A nanobody against a Paenibacillaceae transcriptional regulator

An arginine stands on a helix of this target, a transcriptional regulator from Paenibacillaceae, bringing a positive charge to a patch of phenylalanines and leucines. Loops near both ends of the chain complete the site. Every structure here is computed, and every verdict on binding is inferred from those models rather than measured.

The target sequence is: MLKKGLSYSVVTFLRSIWFPVIGNFNDLHPEYEVRDFNNRYRYLDLAYMPGGAKGCIEIHDYRSHARDIEVERFKDLCMKQALLVLDDWSFLPIAYLSIRDDPGVCKQLVLSFVGKFLSIDIASGLNWAEKETIRFSSRLMRTFEARELSAHLSLSEHRTRVILRSLVAKNILVVASGKQRYRTYRLNDKNLTGATAINQSKMPPLNF

The starting binder, a 112-residue nanobody, is: EVQLVESGGGLVQAGGSLRLSCVASGITSSDRFNAWYRQPPGNERDWVATIDGDITKYADSVKGRFTVSRDNAKNTLYLQMNSLEPEDTATYYCWDLGYNIWGQGTLVTVSS

Predicted starting complex, target first:
């Protein structure tokens, strides 16, 4: 009675999605307290705060109930998201049923979300085009060709290939397949976990 | 009340073995995510091993020497520690993800 425990949906997300992908619970804070526009408390399912960054992960559970309950719940979810966006939080909503139905997609979303915060460690000393390439690669969640990146950056393919060679030389990207002009690239998987090599053996518990 | 209670720590010579136990009370589910951590003297708490159903994971420093297991009938988590080294000296804690609770810890001292 003194200790309630985490919600089932949060536990399922942590066991089935987060931990298999990330391998630790560093920088996660369950039931993180924030204030709304009326100076009342609201609680996030999970706050992800590497270096003080503001990342919010919400596990949305759908249930068939009376229409009025669903309407009020929907309005409250929209208000919570508005609060977070206006206070510069990055927001990752995960539907609980997607954990069951599309676990691979949920894992890709987590990797992309964590990748948004890698700029603290990886992007130090990188120029704008290199930073945008990391962001593009993280969001895409698949391999890409130089042509795709050239279109995204609005740069020539030549300048784009210079950027790609630089990032491969820095071990931020890897060549995934193909030869020469048909090469594909992807984010080096070690950048999402290997950049924290100084703490790979450490896994602090969740904070309350 | 939900509690975790560790036991089995003590003084052991380098190269020796110990088995730690963590008895859970007030938890009825056998489907749990559990872990062992350790806190060396004067240092931060470090992860040792994780067990979730049949899936186990280990810190690199203990792979091949330590084995985590769970006896669901006894509601007890185990850590078998073999080939102990002085750097394994620490207070060992068990942890339950669902309740986000710790045990009180059990001291392991490995003498050279």

Residues are numbered sequentially along each chain, not by an antibody scheme. Each mutant is made from, and compared with, the best design so far, called the parent.

Does pairing R32→H with F33→L in the binder's CDR1 help or harm binding? It is predicted to harm it greatly, so the parent stays. Binder F33 rests against target R15, F19 and F25, whereas R32 only grazes R15. The mutant cannot be placed reliably on the target. Losing the aromatic ring is the likelier cause, though the two substitutions are not separated.

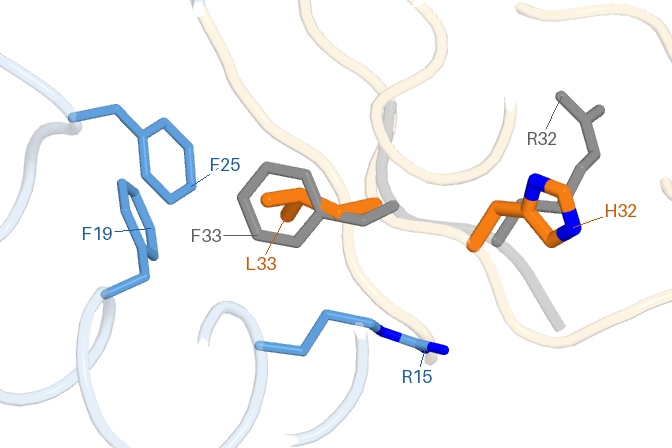
R32→H and F33→L are laid onto the parent's pose near target R15, F19 and F25, with old side chains gray, new ones orange and target residues blue. These views use one predicted model apiece and draw its polar contacts as dashes; some don't hold up in repeat predictions, and the text doesn't count them.

Does F33→D alone favor or disfavor binding? It strongly disfavors predicted binding and is dropped. No dependable pose emerges. Although target R15 offers an opposite charge, a short, charged aspartate is presumably a poor replacement for a ring lying against target F19 and F25.

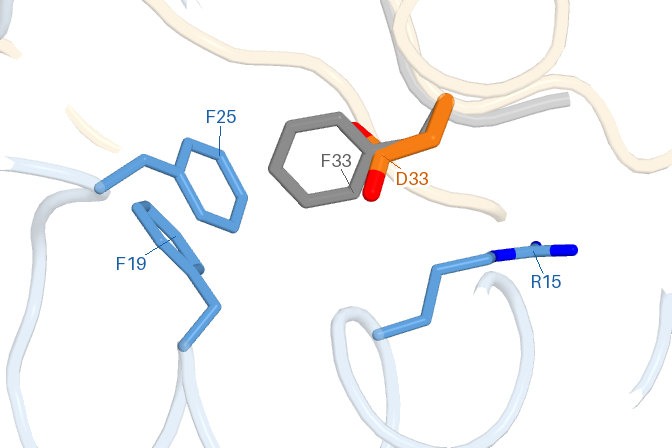
F33→D is laid onto the parent's pose beside target R15, F19 and F25.

What happens when the binder carries F33→V? Binding probably deteriorates, and the parent is kept. The mutant's placement is again uncertain. Valine is hydrophobic but short and branched, so it may be unable to span target R15, F19 and F25 as phenylalanine does.

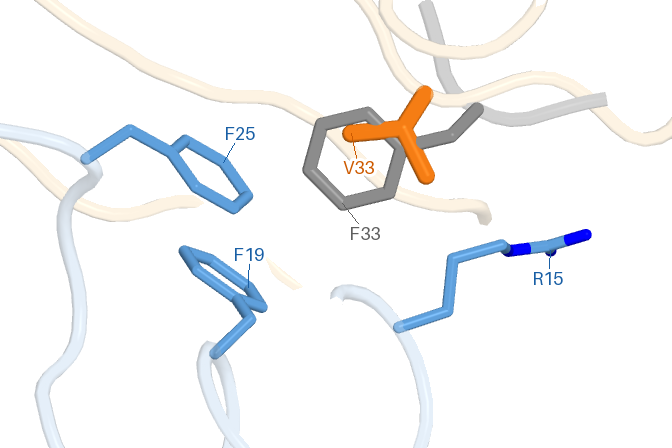
F33→V is shown with target R15, F19 and F25.

Do W95→S and Y99→N, both in CDR3, help or harm? Together they do great harm to predicted binding, and neither is kept. Binder W95 lies against target F25 and P205, while Y99 only brushes target K3, K4 and G5. The mutant has no trustworthy pose. Shrinking tryptophan to serine plausibly leaves a hydrophobic gap, but Y99→N may contribute too.

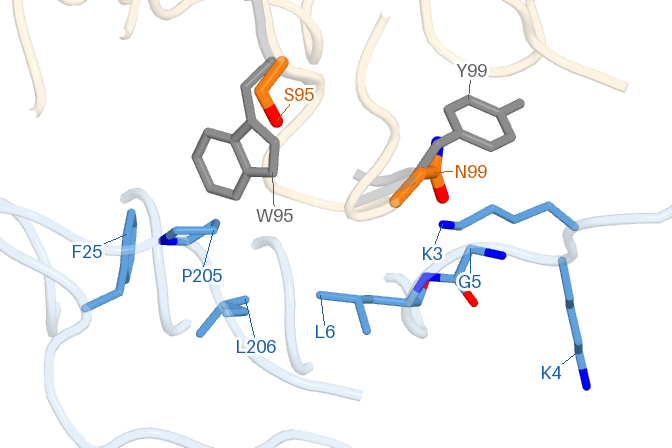
W95→S and Y99→N are overlaid on the parent's pose among target residues including K3, G5, F25 and P205.

Is binding favored or disfavored by L97→D with N100→G in CDR3? It is predicted to be heavily disfavored, so the parent stands. Binder L97 nestles among target L14, R15, F25 and L206. Binder N100 hydrogen-bonds to the backbone of target L206 and touches both that residue and F208. With no reliable model of the mutant complex, either a charge in greasy surroundings or the loss of the asparagine side chain could be responsible.

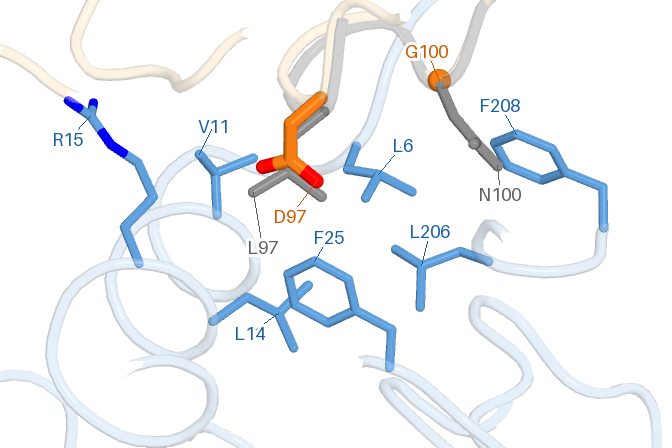
L97→D and N100→G are overlaid on the parent's pose near target L14, R15, F25, L206 and F208.

What becomes of binding with S29→L in CDR1 and T50→L in CDR2? It probably improves greatly, and this mutant becomes the parent. Binder position 29 makes no lasting target contact before or after. At position 50, threonine meets target F19, while leucine reaches both F19 and M203. A larger nonpolar side chain bridging the helix and the C-terminal loop is the likely explanation, although T50→L is not tested alone.

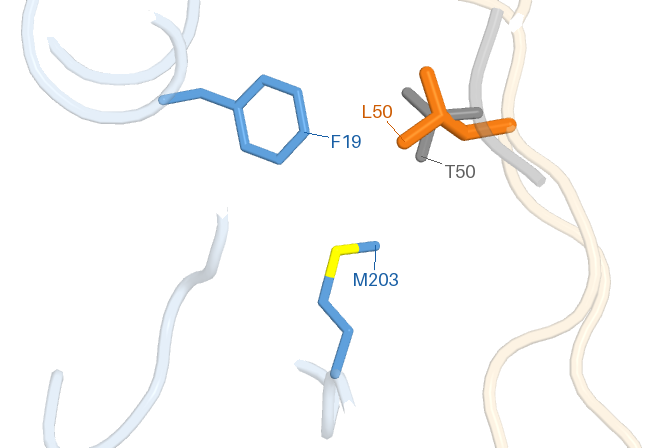
T50→L is shown with target F19 and M203.

Does N100→Q in CDR3 help or harm? It helps, by prediction, and is carried forward. The asparagine hydrogen-bonds to the backbone of target L206 and leans on L206 and F208. Glutamine instead lies against target L6 and L206, and binder I101 loses its contact with target K3. The extra length may help it join the target's two ends, but with several contacts lost, the gain is not fully explained.

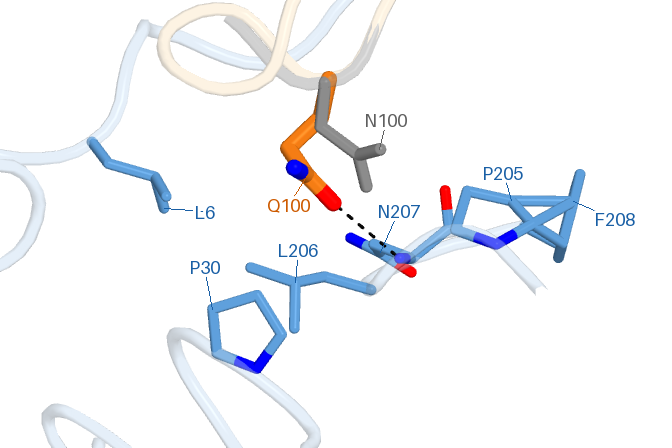
N100→Q is shown among target residues including L6, L206 and F208.

Does L50→N in CDR2 favor or disfavor binding? It disfavors modelled binding, so leucine stays. The leucine sits against target F19, whereas the mutant adopts a different pose in which asparagine just skims target L2. A polar amide presumably suits the aromatic surface less well.

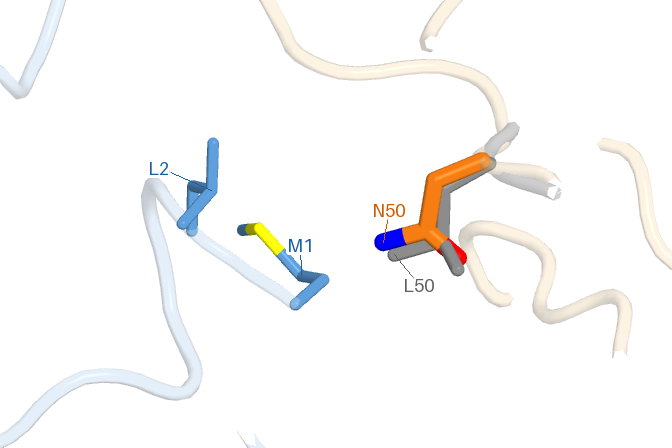
L50→N is shown near target M1 and L2, with the parent laid onto the mutant's pose.

What happens with G98→Q in CDR3? Binding probably improves, and the mutant is the new parent. Glycine offers a backbone-to-backbone hydrogen bond with target L6. Glutamine keeps it, adds a side-chain hydrogen bond to the L6 backbone, and settles against target G5 and V11. These additions seem to outweigh the lost contact between binder K57 and target F19.

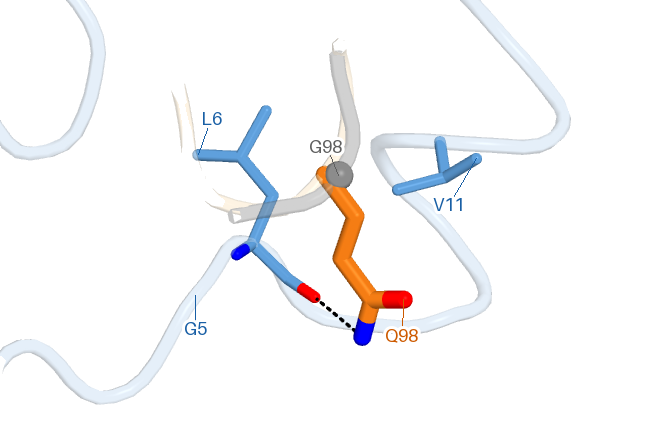
G98→Q is shown with target G5, L6 and V11.

Is D52→G in CDR2 helpful or harmful? It is predicted to be very harmful and is discarded. Binder D52 forms a salt bridge with target R15, and the glycine mutant yields no convincing pose. That suggests the charge pair is an anchor, though glycine may also loosen the loop.

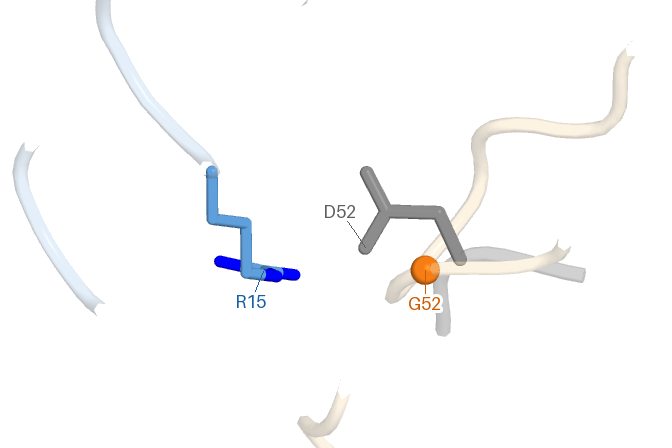
D52→G is shown beside target R15.

Does A59→H in CDR2 favor or disfavor binding? It does neither in the prediction, and the parent remains. Alanine touches target S201, while histidine finds no consistent partner, so this small contact appears to be dispensable.

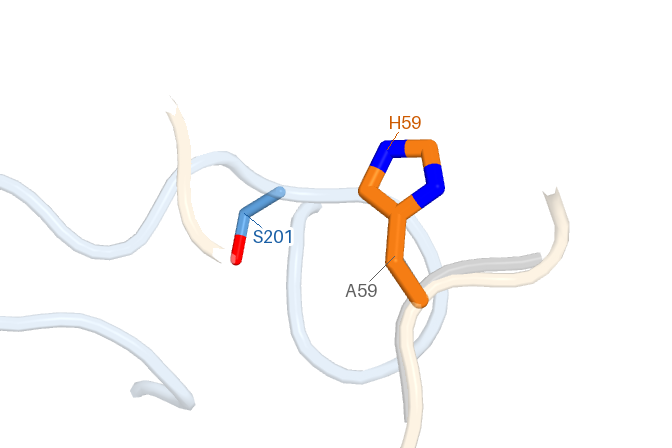
A59→H is shown beside target S201.

How does binding respond to F33→E in CDR1 with L50→F in CDR2? It probably deteriorates sharply, and both are dropped. In the parent, F33 and L50 share target F19 and M203, and F33 also meets R15 and F25. The mutant cannot be positioned with confidence. Glutamate may fail as aspartate does at position 33, so the effect of a ring at position 50 remains unknown.

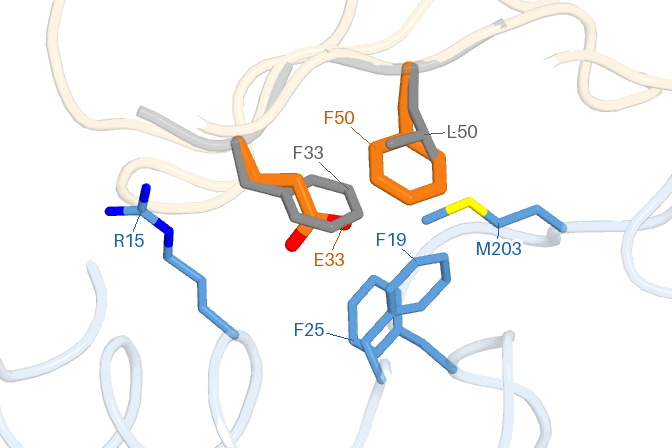
F33→E and L50→F are laid onto the parent's pose by target R15, F19, F25 and M203.

Do R32→G in CDR1 and L97→I in CDR3 help or harm? They harm predicted binding and are not kept. Position 32 only grazes target R15 either way. Isoleucine retains leucine's contacts with target L14 and F25 but misses L206. Elsewhere, binder D31 loses its salt bridge to target R15, and Q98 loses its contact with target G5 and its side-chain hydrogen bond to L6. A more flexible CDR1 or altered branching in CDR3 could each disturb neighboring residues.

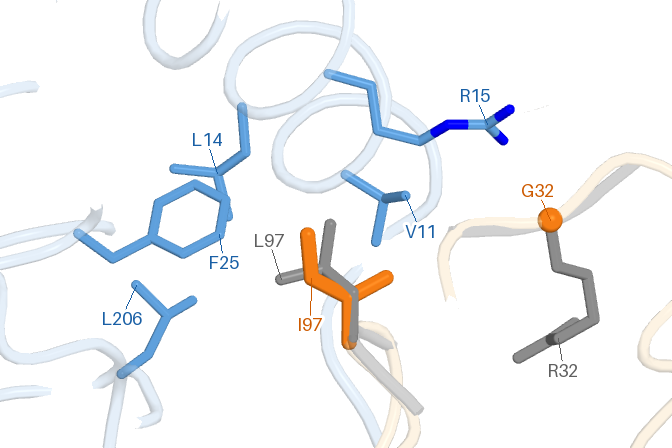
R32→G and L97→I are shown with target V11, L14, R15, F25 and L206.

Is binding favored or disfavored by D31→N with F33→V in CDR1? It is expected to be strongly disfavored, leaving the parent in place. Asparagine keeps the backbone hydrogen bond to target R15 but trades the salt bridge for a hydrogen bond. Valine touches only R15, giving up target F19, F25 and M203. Binder K57 regains contact with F19, evidently without compensating. F33→V alone is unfavorable in the starting design, and the lost charge may add to the damage.

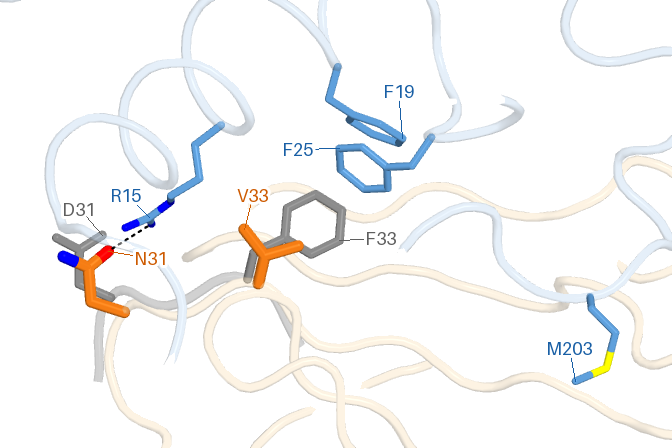
D31→N and F33→V are shown with target R15, F19, F25 and M203.

What happens when the binder carries K57→N in CDR2? Binding probably stays level, and the parent is retained. Lysine by now only brushes target F19, and asparagine has no stable contact. Binder Q98 also slips off target G5, and Q100 off target F208, apparently at little cost.

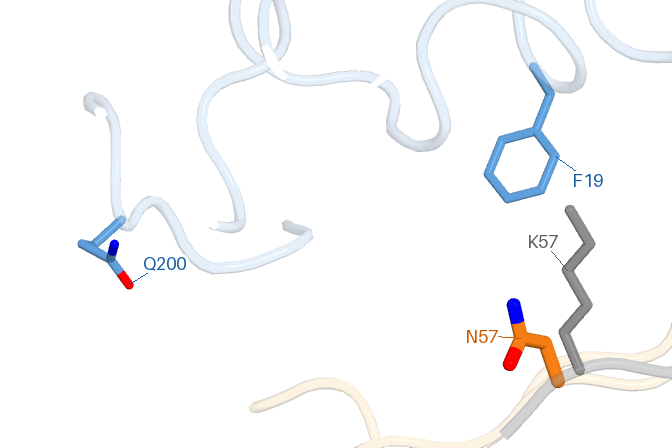
K57→N is shown with target F19 and Q200.

The best design overall carries S29→L, T50→L, G98→Q and N100→Q. Its interface is modelled with confidence, and it is predicted to bind far better than the starting nanobody.

Its sequence is: EVQLVESGGGLVQAGGSLRLSCVASGITLSDRFNAWYRQPPGNERDWVALIDGDITKYADSVKGRFTVSRDNAKNTLYLQMNSLEPEDTATYYCWDLQYQIWGQGTLVTVSS

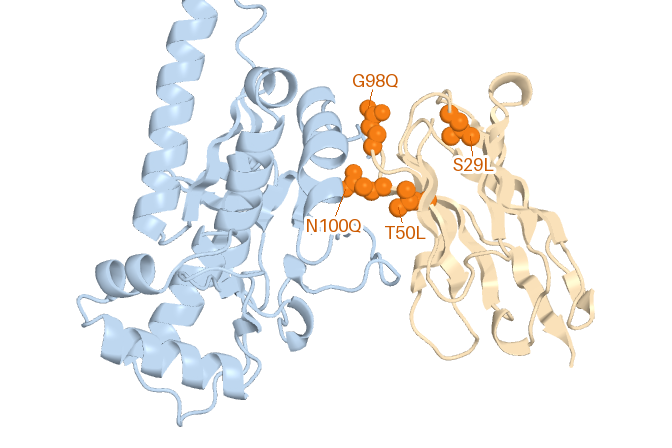
The whole final complex is shown with the target pale blue, the binder pale orange and the side chains that differ from the start as orange spheres.

What, then, does this target want from a binder? The predictions favor acidic partners for target R15, with large nonpolar side chains close by. Binder D52 and D31 supply the salt bridges, with the clearer evidence for D52. Phenylalanine at binder position 33 spans target R15, F19, F25 and M203, and leucine at 50 joins it on F19 and M203. Binder W95 and L97 cover target F25 and its neighbors, although each is changed only alongside another substitution. Framework residues Y37, W47 and W102 line the target's C-terminal loop but are untested.

In CDR3, the predictions favor glutamine at 98 and 100, where it is long enough to reach the target's N-terminal loop around L6. Binder positions 57 and 59 tolerate the substitutions tried. The models argue against a smaller or acidic side chain at 33, a polar amide at 50 and removal of the acid at 52, and, less certainly, against shrinking W95 or replacing L97 with a charged or differently branched residue.